# Tuning a minibinder against a bacterial acetyltransferase

The target is a bacterial acetyltransferase.

Target sequence: MIGNDVWIGYGATIMPGINIGDGAIIGAQSVVTRDVPSYRIVGGNPAQEIRKRFEDSMIEDLLNIRWWDWDIQKITRHLHAICGADIEVLRRAFDSE

Starting binder, the first template: SNYGKPLYELIFKLPGIKVFILVGKDEYGNNIFLLKEESKNEDRPVFFDAPFKNLSDEKVIELSKDAIKIVLPGKKFKLISIKKFKNLQ

Predicted complex (target, then binder):
């Protein structure tokens, strides 16, 4: 299962039966042979954990905002903030839209 | 926060669902493909980056199919729509 807000580098391989947590980043050309926890960055062959993607407070905010549940039009309008992890824009879009 | 609007939107039909691919560029010029299933049970937006500087329509379609194969392996799919957007400055 691949979660939400997952970033997959070109040429990565994810073995069958592997769970990829929400917000994980898979480096290009990586071979993922074990489950990846949420909001971790992994890379290599076999893929190893490098670090967390964000501070814990920002991870909590993203999990509450859940921009991946927005309809496609709202995602499209805010694609720049989603790609850039602009949490202030995402909070405002969550609160006011 | 220097990302532009999407360059492309592709829609693929899979059994019982649609999958949207939004293609754009990050602030470094890398191509980013956002994959979103329109099914509420399988709503899993996933980004796929591609390190190509120049994208033809054919390459965009190829890479979108590659992203689907990685995220939704073993699923049959068919391209049903492709929109191109003009770059804003």
């Amino acid at each position: 299962m691949i979660g939400n807000d997952v970033w997959i580098g070109y040429g990565a391989t994810i073995m069958p039966g592997i769970n990829i947590g929400d917000g994980a980043i898979i480096g290009a050309q990586s071979v993922v042979t074990r489950d990846v926890p949420s909001y971790r960055i992994v890379g290599g062959n076999p893929a190893q954990e490098i670090r967390k993607r964000f501070e814990d407070s920002m991870i909590e905010d993203l999990l509450n905002i859940r921009w991946w549940d927005w309809d496609i039009q709202k995602i499209t309008r805010h694609l720049h903030a989603i790609c850039g992890a602009d949490i202030e824009v995402l909070r405002r879009a969550f609160d006011s839209e | 926060s220097n990302y532009g609007k999407p360059l492309y939107e592709l829609i693929f039909k899979l059994p019982g669902i649609k999958v949207f691919i939004l293609v754009g560029k990050d602030e470094y010029g890398n191509n980013i493909f956002l994959l979103k299933e329109e099914s509420k049970n399988e709503d899993r937006p996933v980004f796929f980056d591609a390190p190509f500087k120049n994208l033809s329509d054919e390459k965009v379609i190829e890479l979108s199919k590659d992203a689907i194969k990685i995220v939704l392996p073993g699923k049959k799919f068919k391209l049903i729509s492709i929109k191109k957007f003009k770059n804003l400055q």

All structures and binding changes here are computed predictions, not laboratory measurements.

## F52I+D66P

What happens when the binder's loop residue Phe52 becomes isoleucine and its helical Asp66 becomes proline? The mutant is predicted to bind more weakly. Neither it nor the template docks reliably, so contacts cannot explain why, though proline may strain the helix.

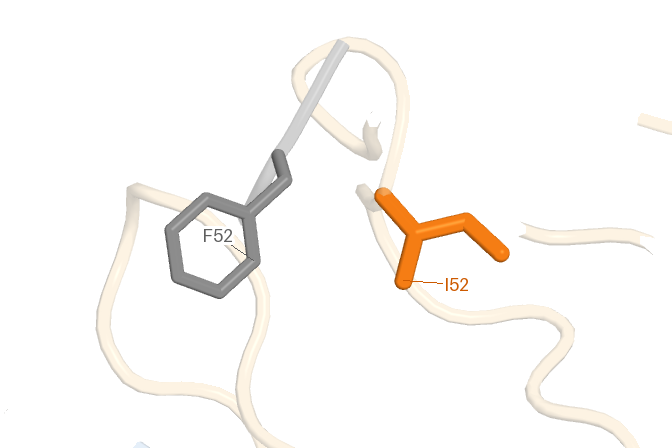
F52I, with the old binder overlaid on the new pose; close-ups show old side chains gray, new ones orange and target residues blue, though none is near enough here. Dashes in these pictures mark polar contacts in a single prediction; some don't hold up in repeat predictions, and the text doesn't count them.

## Y3M+F20V+F48A+D49E

How does the binder fare with methionine at loop position 3, smaller side chains at strand positions 20 and 48, and a longer acid at 49? The predicted effect is negative. Three aromatic rings disappear together, but with both poses uncertain, no single replacement can be blamed.

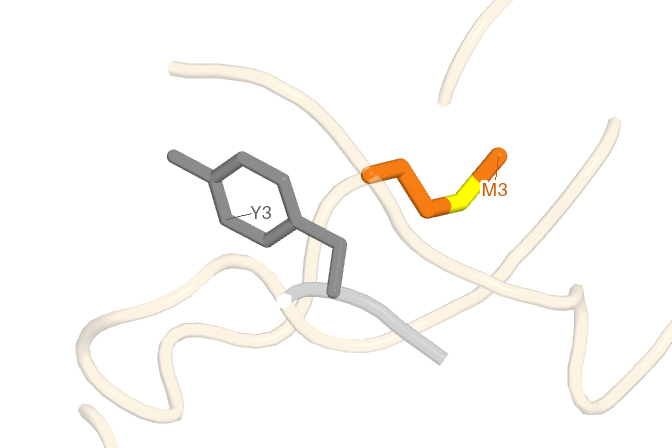
Y3M, with the old binder overlaid on the new pose and no target residue in range.

## P45Q

What if Pro45, in the binder's fourth strand, becomes the flexible, polar glutamine? The modelled interaction gets weaker. The binder still has no dependable placement, leaving the cause unclear.

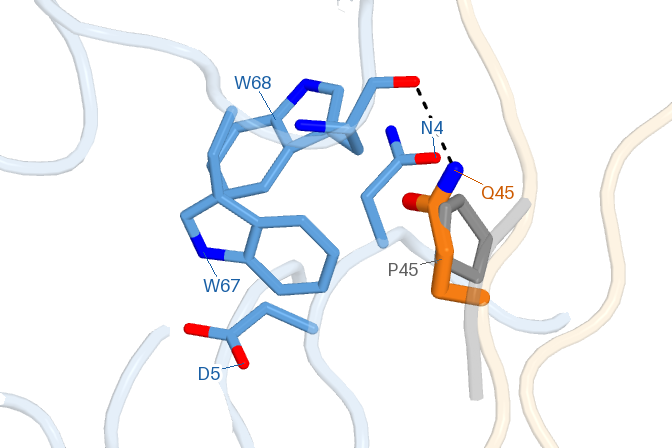
P45Q beside target Asn4, Asp5, Trp67 and Trp68.

## K36N

What does the shorter, neutral asparagine do in place of Lys36 in the binder's third strand? It is predicted to destabilize the complex. Again there are no trustworthy contacts to compare, and the starting design remains the template.

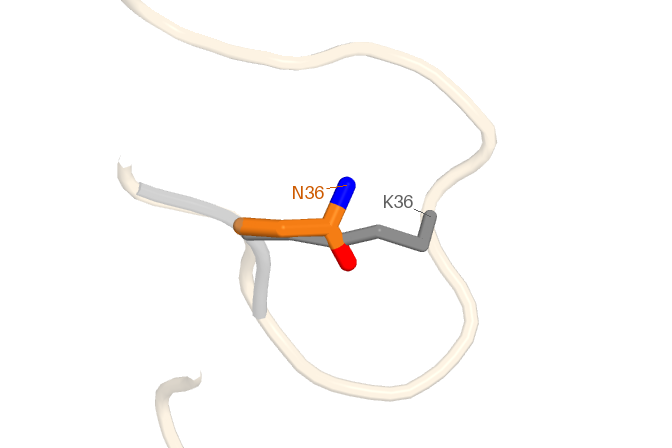
K36N, with the old binder superimposed on the new pose and no target residue nearby.

## D43S

What follows when Asp43, in the binder's fourth strand, becomes serine? The mutant is predicted to bind far more tightly. The binder now takes a well-defined pose, in which its Ser43 hydrogen-bonds to the backbone of target Trp68.

Serine is small and neutral, and it can donate a hydrogen bond where a charged aspartate cannot. Removing a negative charge near target Asp69 may also help. This mutant becomes the template.

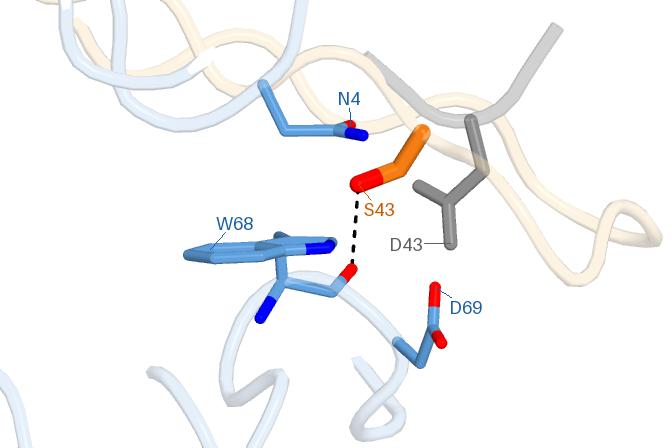
D43S beside target Asn4, Trp68 and Asp69.

## K36L

How does hydrophobic leucine compare with the binder's Lys36? The modelled interaction gets much weaker. Lysine lies against target Ile72 and Ile75 while hydrogen-bonding to the backbone of Trp68 and Trp70. Leucine keeps the packing but has no polar tip to make those bonds, which probably explains the loss. Binder Tyr3 and Gly4 also let go of target His80, and new packing by binder Val46 does not compensate.

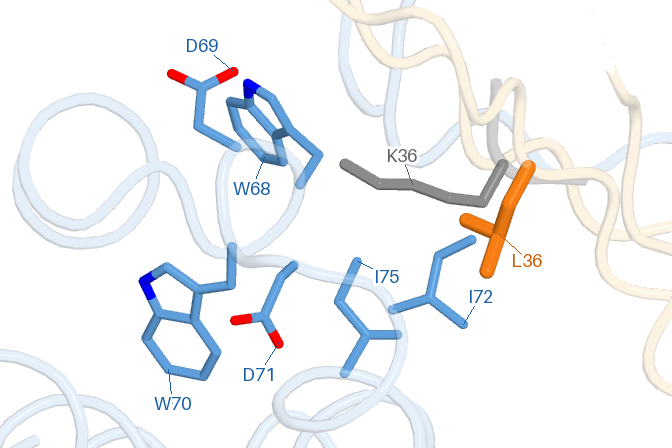
K36L among target Trp68, Trp70, Ile72 and Ile75.

## E9Q+P45A

What comes of glutamine for Glu9 in the binder's first strand, together with alanine for Pro45? The pair is predicted to stabilize the complex. Binder residue 9 only grazes target Ile72 in either form. Ala45 keeps proline's backbone pairing with target Asp5 and its packing against Trp67 and Trp68, while contact with target Asn4 becomes a backbone hydrogen bond. Next door, binder Val46 gains contact with target Ile2 and Val6, and binder Phe47 with target Cys83.

Alanine supplies the backbone NH that proline lacks, which may improve strand pairing. Glutamine has one too and fared worse, but it is larger and was tried before the binder had a settled pose. Neither E9Q nor P45A is tested alone, and both join the template.

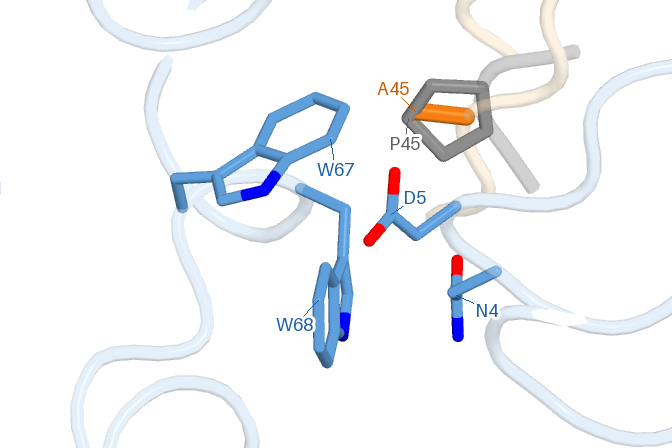
P45A beside target Asn4, Asp5, Trp67 and Trp68.

## I32L+R44H+A50S+L63R

What is the effect of three replacements in the binder's strands plus an arginine in its helix? The mutant is predicted to bind more weakly. Binder residue 32 shifts from target Cys83 to Trp7, and Ser50 loses alanine's faint touch on target Tyr10, which binder Arg63 now meets. His44 keeps arginine's hydrogen bond to the target's Ile2 backbone and adds one to Gly3. These mixed changes reveal no clear cause.

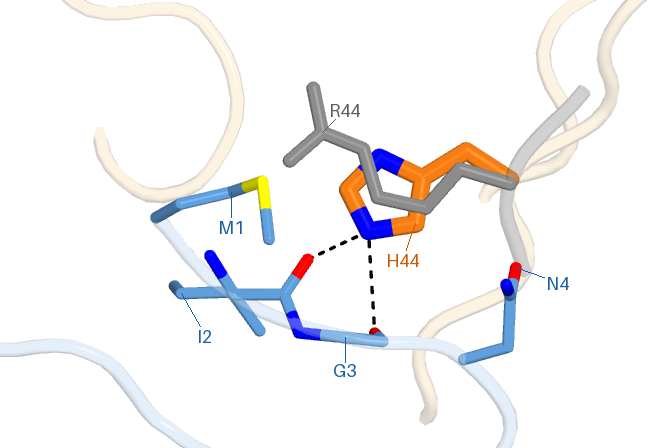
R44H beside target Met1, Ile2, Gly3 and Asn4.

## F47W+D49M

Suppose the binder's fourth strand takes tryptophan at 47 and methionine at 49: what then? The predicted effect is strongly negative, and the pose becomes unreliable. In the template, Phe47 pairs its backbone with target Val6 and Ile8 and nests its ring among Trp7, Trp67, Ile82 and Cys83. Binder Asp49 continues the pairing at target Ile8. Tryptophan may be too bulky for that pocket, although methionine could share the blame.

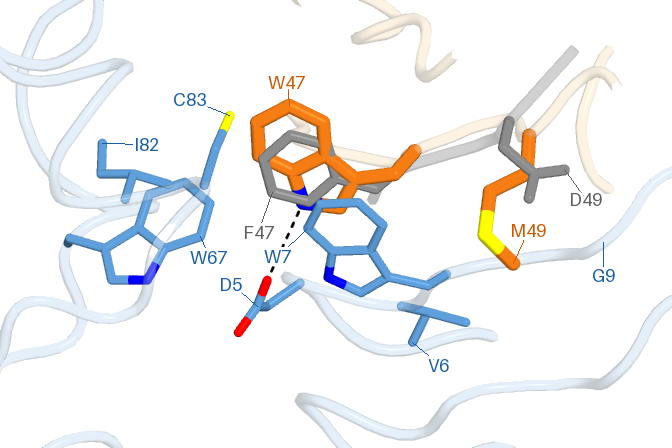
F47W+D49M with target Val6, Trp7, Gly9, Trp67, Ile82 and Cys83.

## K36I+F47K

What if the binder's Lys36 becomes isoleucine while its Phe47 becomes lysine? The combination is predicted to destabilize the complex. Ile36 retains only packing against target Ile75, losing the bonds to the Trp68 and Trp70 backbone. Binder Lys47 preserves the strand pairing and much of the packing, and forms a salt bridge with target Asp5, though near the like-charged Arg53. Given the K36L result, position 36 is a plausible culprit.

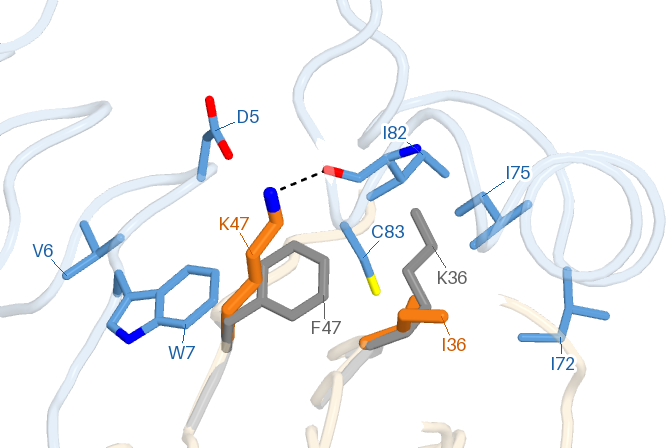
K36I+F47K with target Asp5, Trp7, Ile72, Ile75 and Ile82.

## S81K

What does lysine do in place of Ser81, in the binder's fifth strand? Predicted binding is essentially unchanged. Neither side chain makes lasting contact with the target, so the added charge probably has little to act on. The template keeps serine.

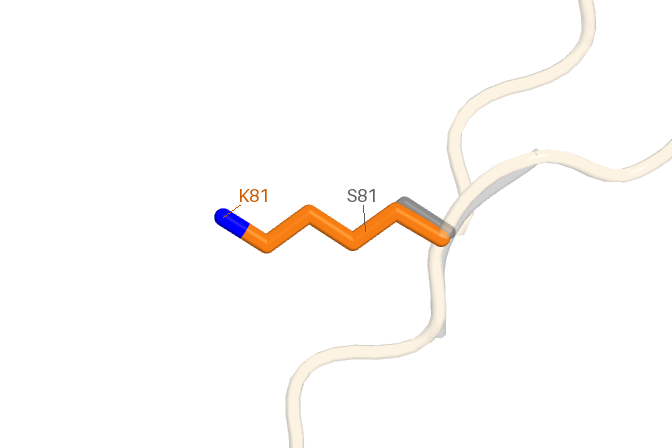
S81K, with no target residue close enough to draw.

## F20P+K36P+S39G+F47R

How do the binder's strands respond to two prolines, a glycine and an arginine? The mutant is predicted to bind far more weakly, and it no longer docks convincingly. Binder Phe20 had rested on target Ile72, Lys36 had bonded to the target backbone and Phe47 had filled its pocket; only Ser39 had no regular partner. Proline and glycine often disrupt sheets, so the fold itself may suffer too.

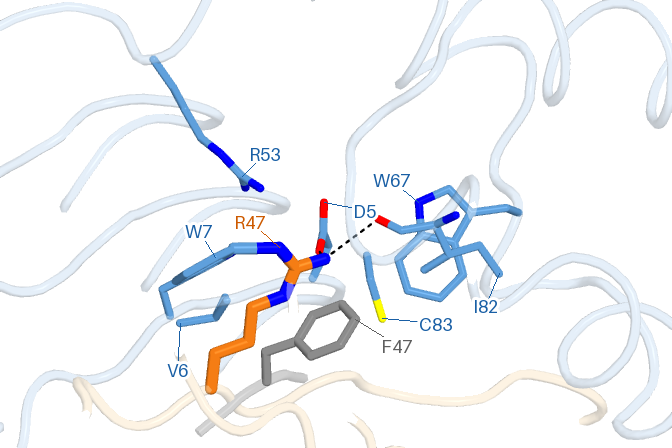
F47R among target Asp5, Trp7, Arg53, Trp67, Ile82 and Cys83.

## G16K+S43R+F47R+I70M

What about positive charges at binder positions 16, 43 and 47, with methionine at helix position 70? The modelled interaction gets weaker. Arg43 loses serine's hydrogen bonds to target Trp68 and Asp69. Arg47 keeps the backbone pairing, but its packing shrinks to target Trp7 alone. Met70 settles against target Ile8 and Ile14, while Lys16, in a binder loop, finds no partner. The losses at the arginines may outweigh methionine's gain.

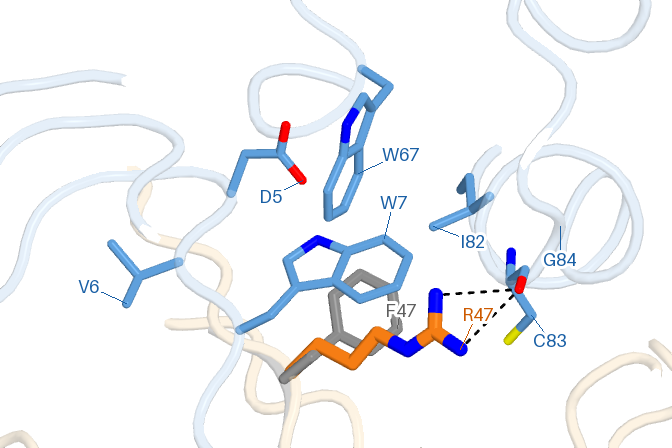
F47R with target Asp5, Val6, Trp7, Trp67, Ile82, Cys83 and Gly84.

## P6L

How does leucine perform in place of the binder's loop residue Pro6? The predicted effect is about neutral. Proline sits against target Thr76, whereas leucine only brushes Thr76 and Leu79. This contact seems to tolerate loosening, and the template stays as it is.

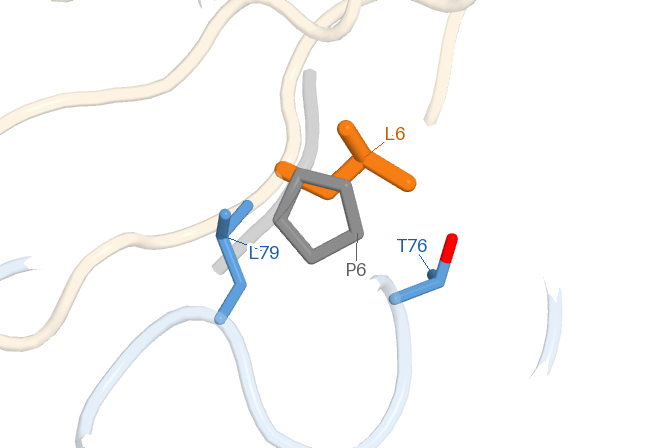
P6L beside target Thr76 and Leu79.

## F47K

What does lysine at binder position 47 do on its own? The mutant is predicted to bind about as tightly as the template. Lysine keeps the backbone pairing and contact with target Trp7. It trades packing against target Trp67, Ile82 and Cys83 for a salt bridge to Asp5 and a hydrogen bond to the Ile82 backbone, with the target's positive Arg53 close by.

Gains and losses appear to cancel, which points to K36I as the liability in K36I+F47K. Phe47 stays in the template.

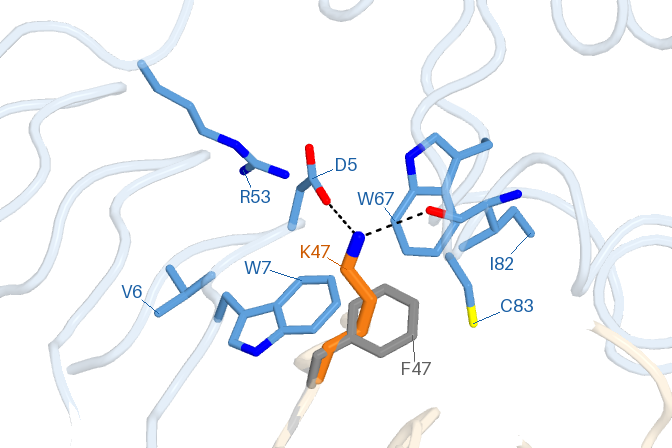
F47K among target Asp5, Trp7, Arg53, Trp67, Ile82 and Cys83.

## I70V

What happens when Ile70 in the binder's helix is trimmed to valine? The modelled interaction holds steady. Isoleucine merely skims target Ile2, Ile8 and Ile14, and valine still skims the first two, so little seems to be at stake. The replacement is not kept.

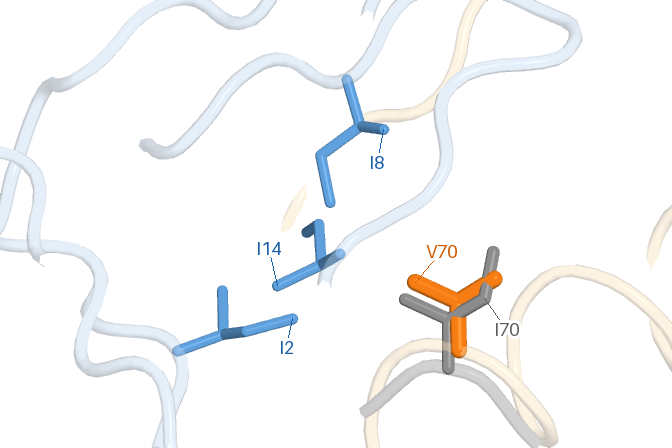
I70V near target Ile2, Ile8 and Ile14.

## L22V

And if valine replaces Leu22, in the binder's second strand? The predicted stability of the complex hardly moves. Leucine leans on target Thr76 and Leu79, while valine meets Ile72 instead, so one contact may substitute for another. The template retains leucine.

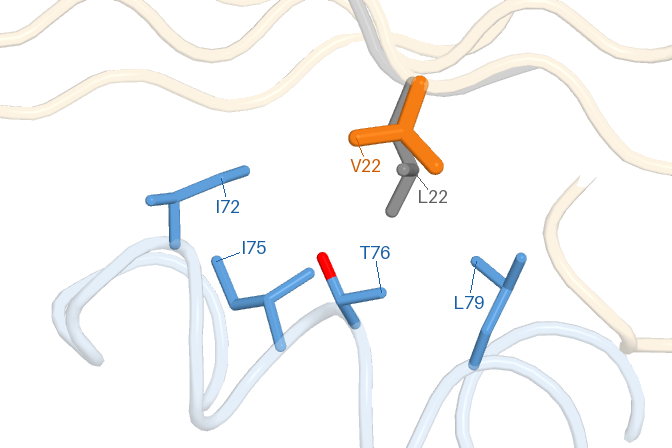
L22V beside target Ile72, Ile75, Thr76 and Leu79.

## G16K+N31S+D49S+D57P

What results from lysine at binder loop position 16, serines at strand positions 31 and 49, and proline at helix position 57? The mutant is predicted to bind more tightly. Residues 16, 31 and 57 make no persistent target contact before or after. Binder Asp49 had paired with target Ile8, touched Gly9 and hydrogen-bonded to the Tyr10 backbone. Ser49 gives up the Gly9 contact but pairs backbone to backbone with both Ile8 and Tyr10.

Longer strand pairing is a plausible explanation, though the other replacements could act through the binder's fold. All four are carried forward.

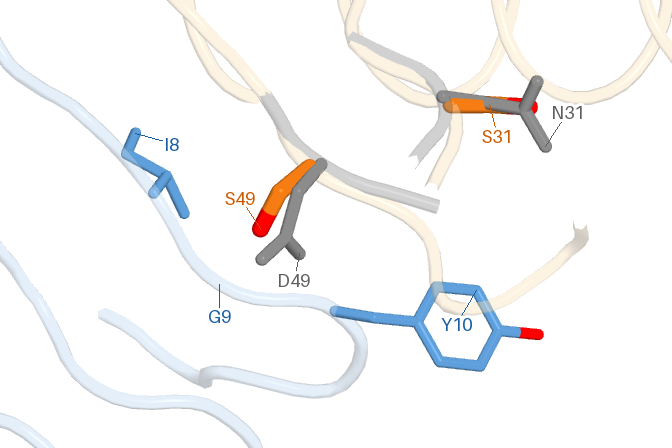
D49S+N31S with target Ile8, Gly9 and Tyr10.

## E9Q+G16K+N31S+D43S+P45A+D49S+D57P

This last mutant is the best design overall. It has a well-defined modelled interface and is predicted to bind far more tightly than the starting binder.

Final sequence: SNYGKPLYQLIFKLPKIKVFILVGKDEYGNSIFLLKEESKNESRAVFFSAPFKNLSPEKVIELSKDAIKIVLPGKKFKLISIKKFKNLQ

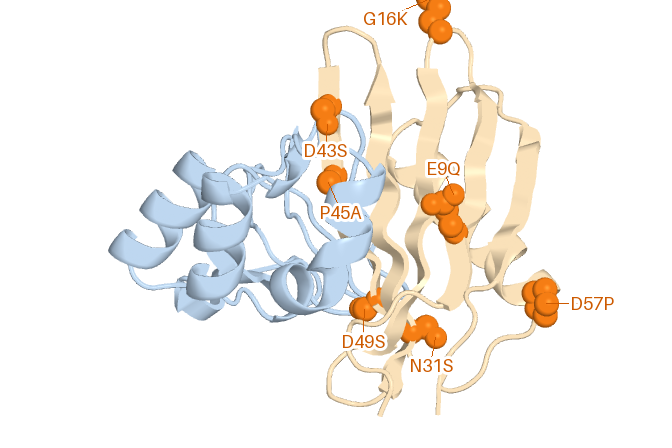
The whole final complex, with the target pale blue, the binder pale orange and side chains that differ from the start as orange spheres.

## What this target wants from a binder

The predictions favor a binder strand, residues 43 to 49, running along the target's Ile2 to Tyr10 segment and pairing through the backbones of 45, 47 and 49. Small, neutral side chains suit 43, 45 and 49: serine, alanine and serine, though only Ser43 shows its benefit in isolation. Hydrophobic Val46 and Phe48 cover target Ile8, and Phe47 fills the pocket of target Trp7, Trp67, Ile82 and Cys83, where lysine does about as well.

Against the target's helices, the predictions favor binder Lys36, whose hydrocarbon stem can pack while its tip bonds to the backbone of target Trp68 and Trp70. Nonpolar binder residues 6, 20, 22, 32, 34 and 85 complete this face, with some latitude at 6 and 22. At the edges, binder Tyr3 and Gly4 hold target His80, and binder Pro51 and Phe52 rest on target Tyr10.

The clearest thing to avoid is a purely hydrophobic side chain at binder position 36. The predictions also disfavor mutants with arginine at 43, tryptophan or arginine at 47, or new prolines within the strands, although each of those was tried only alongside other replacements.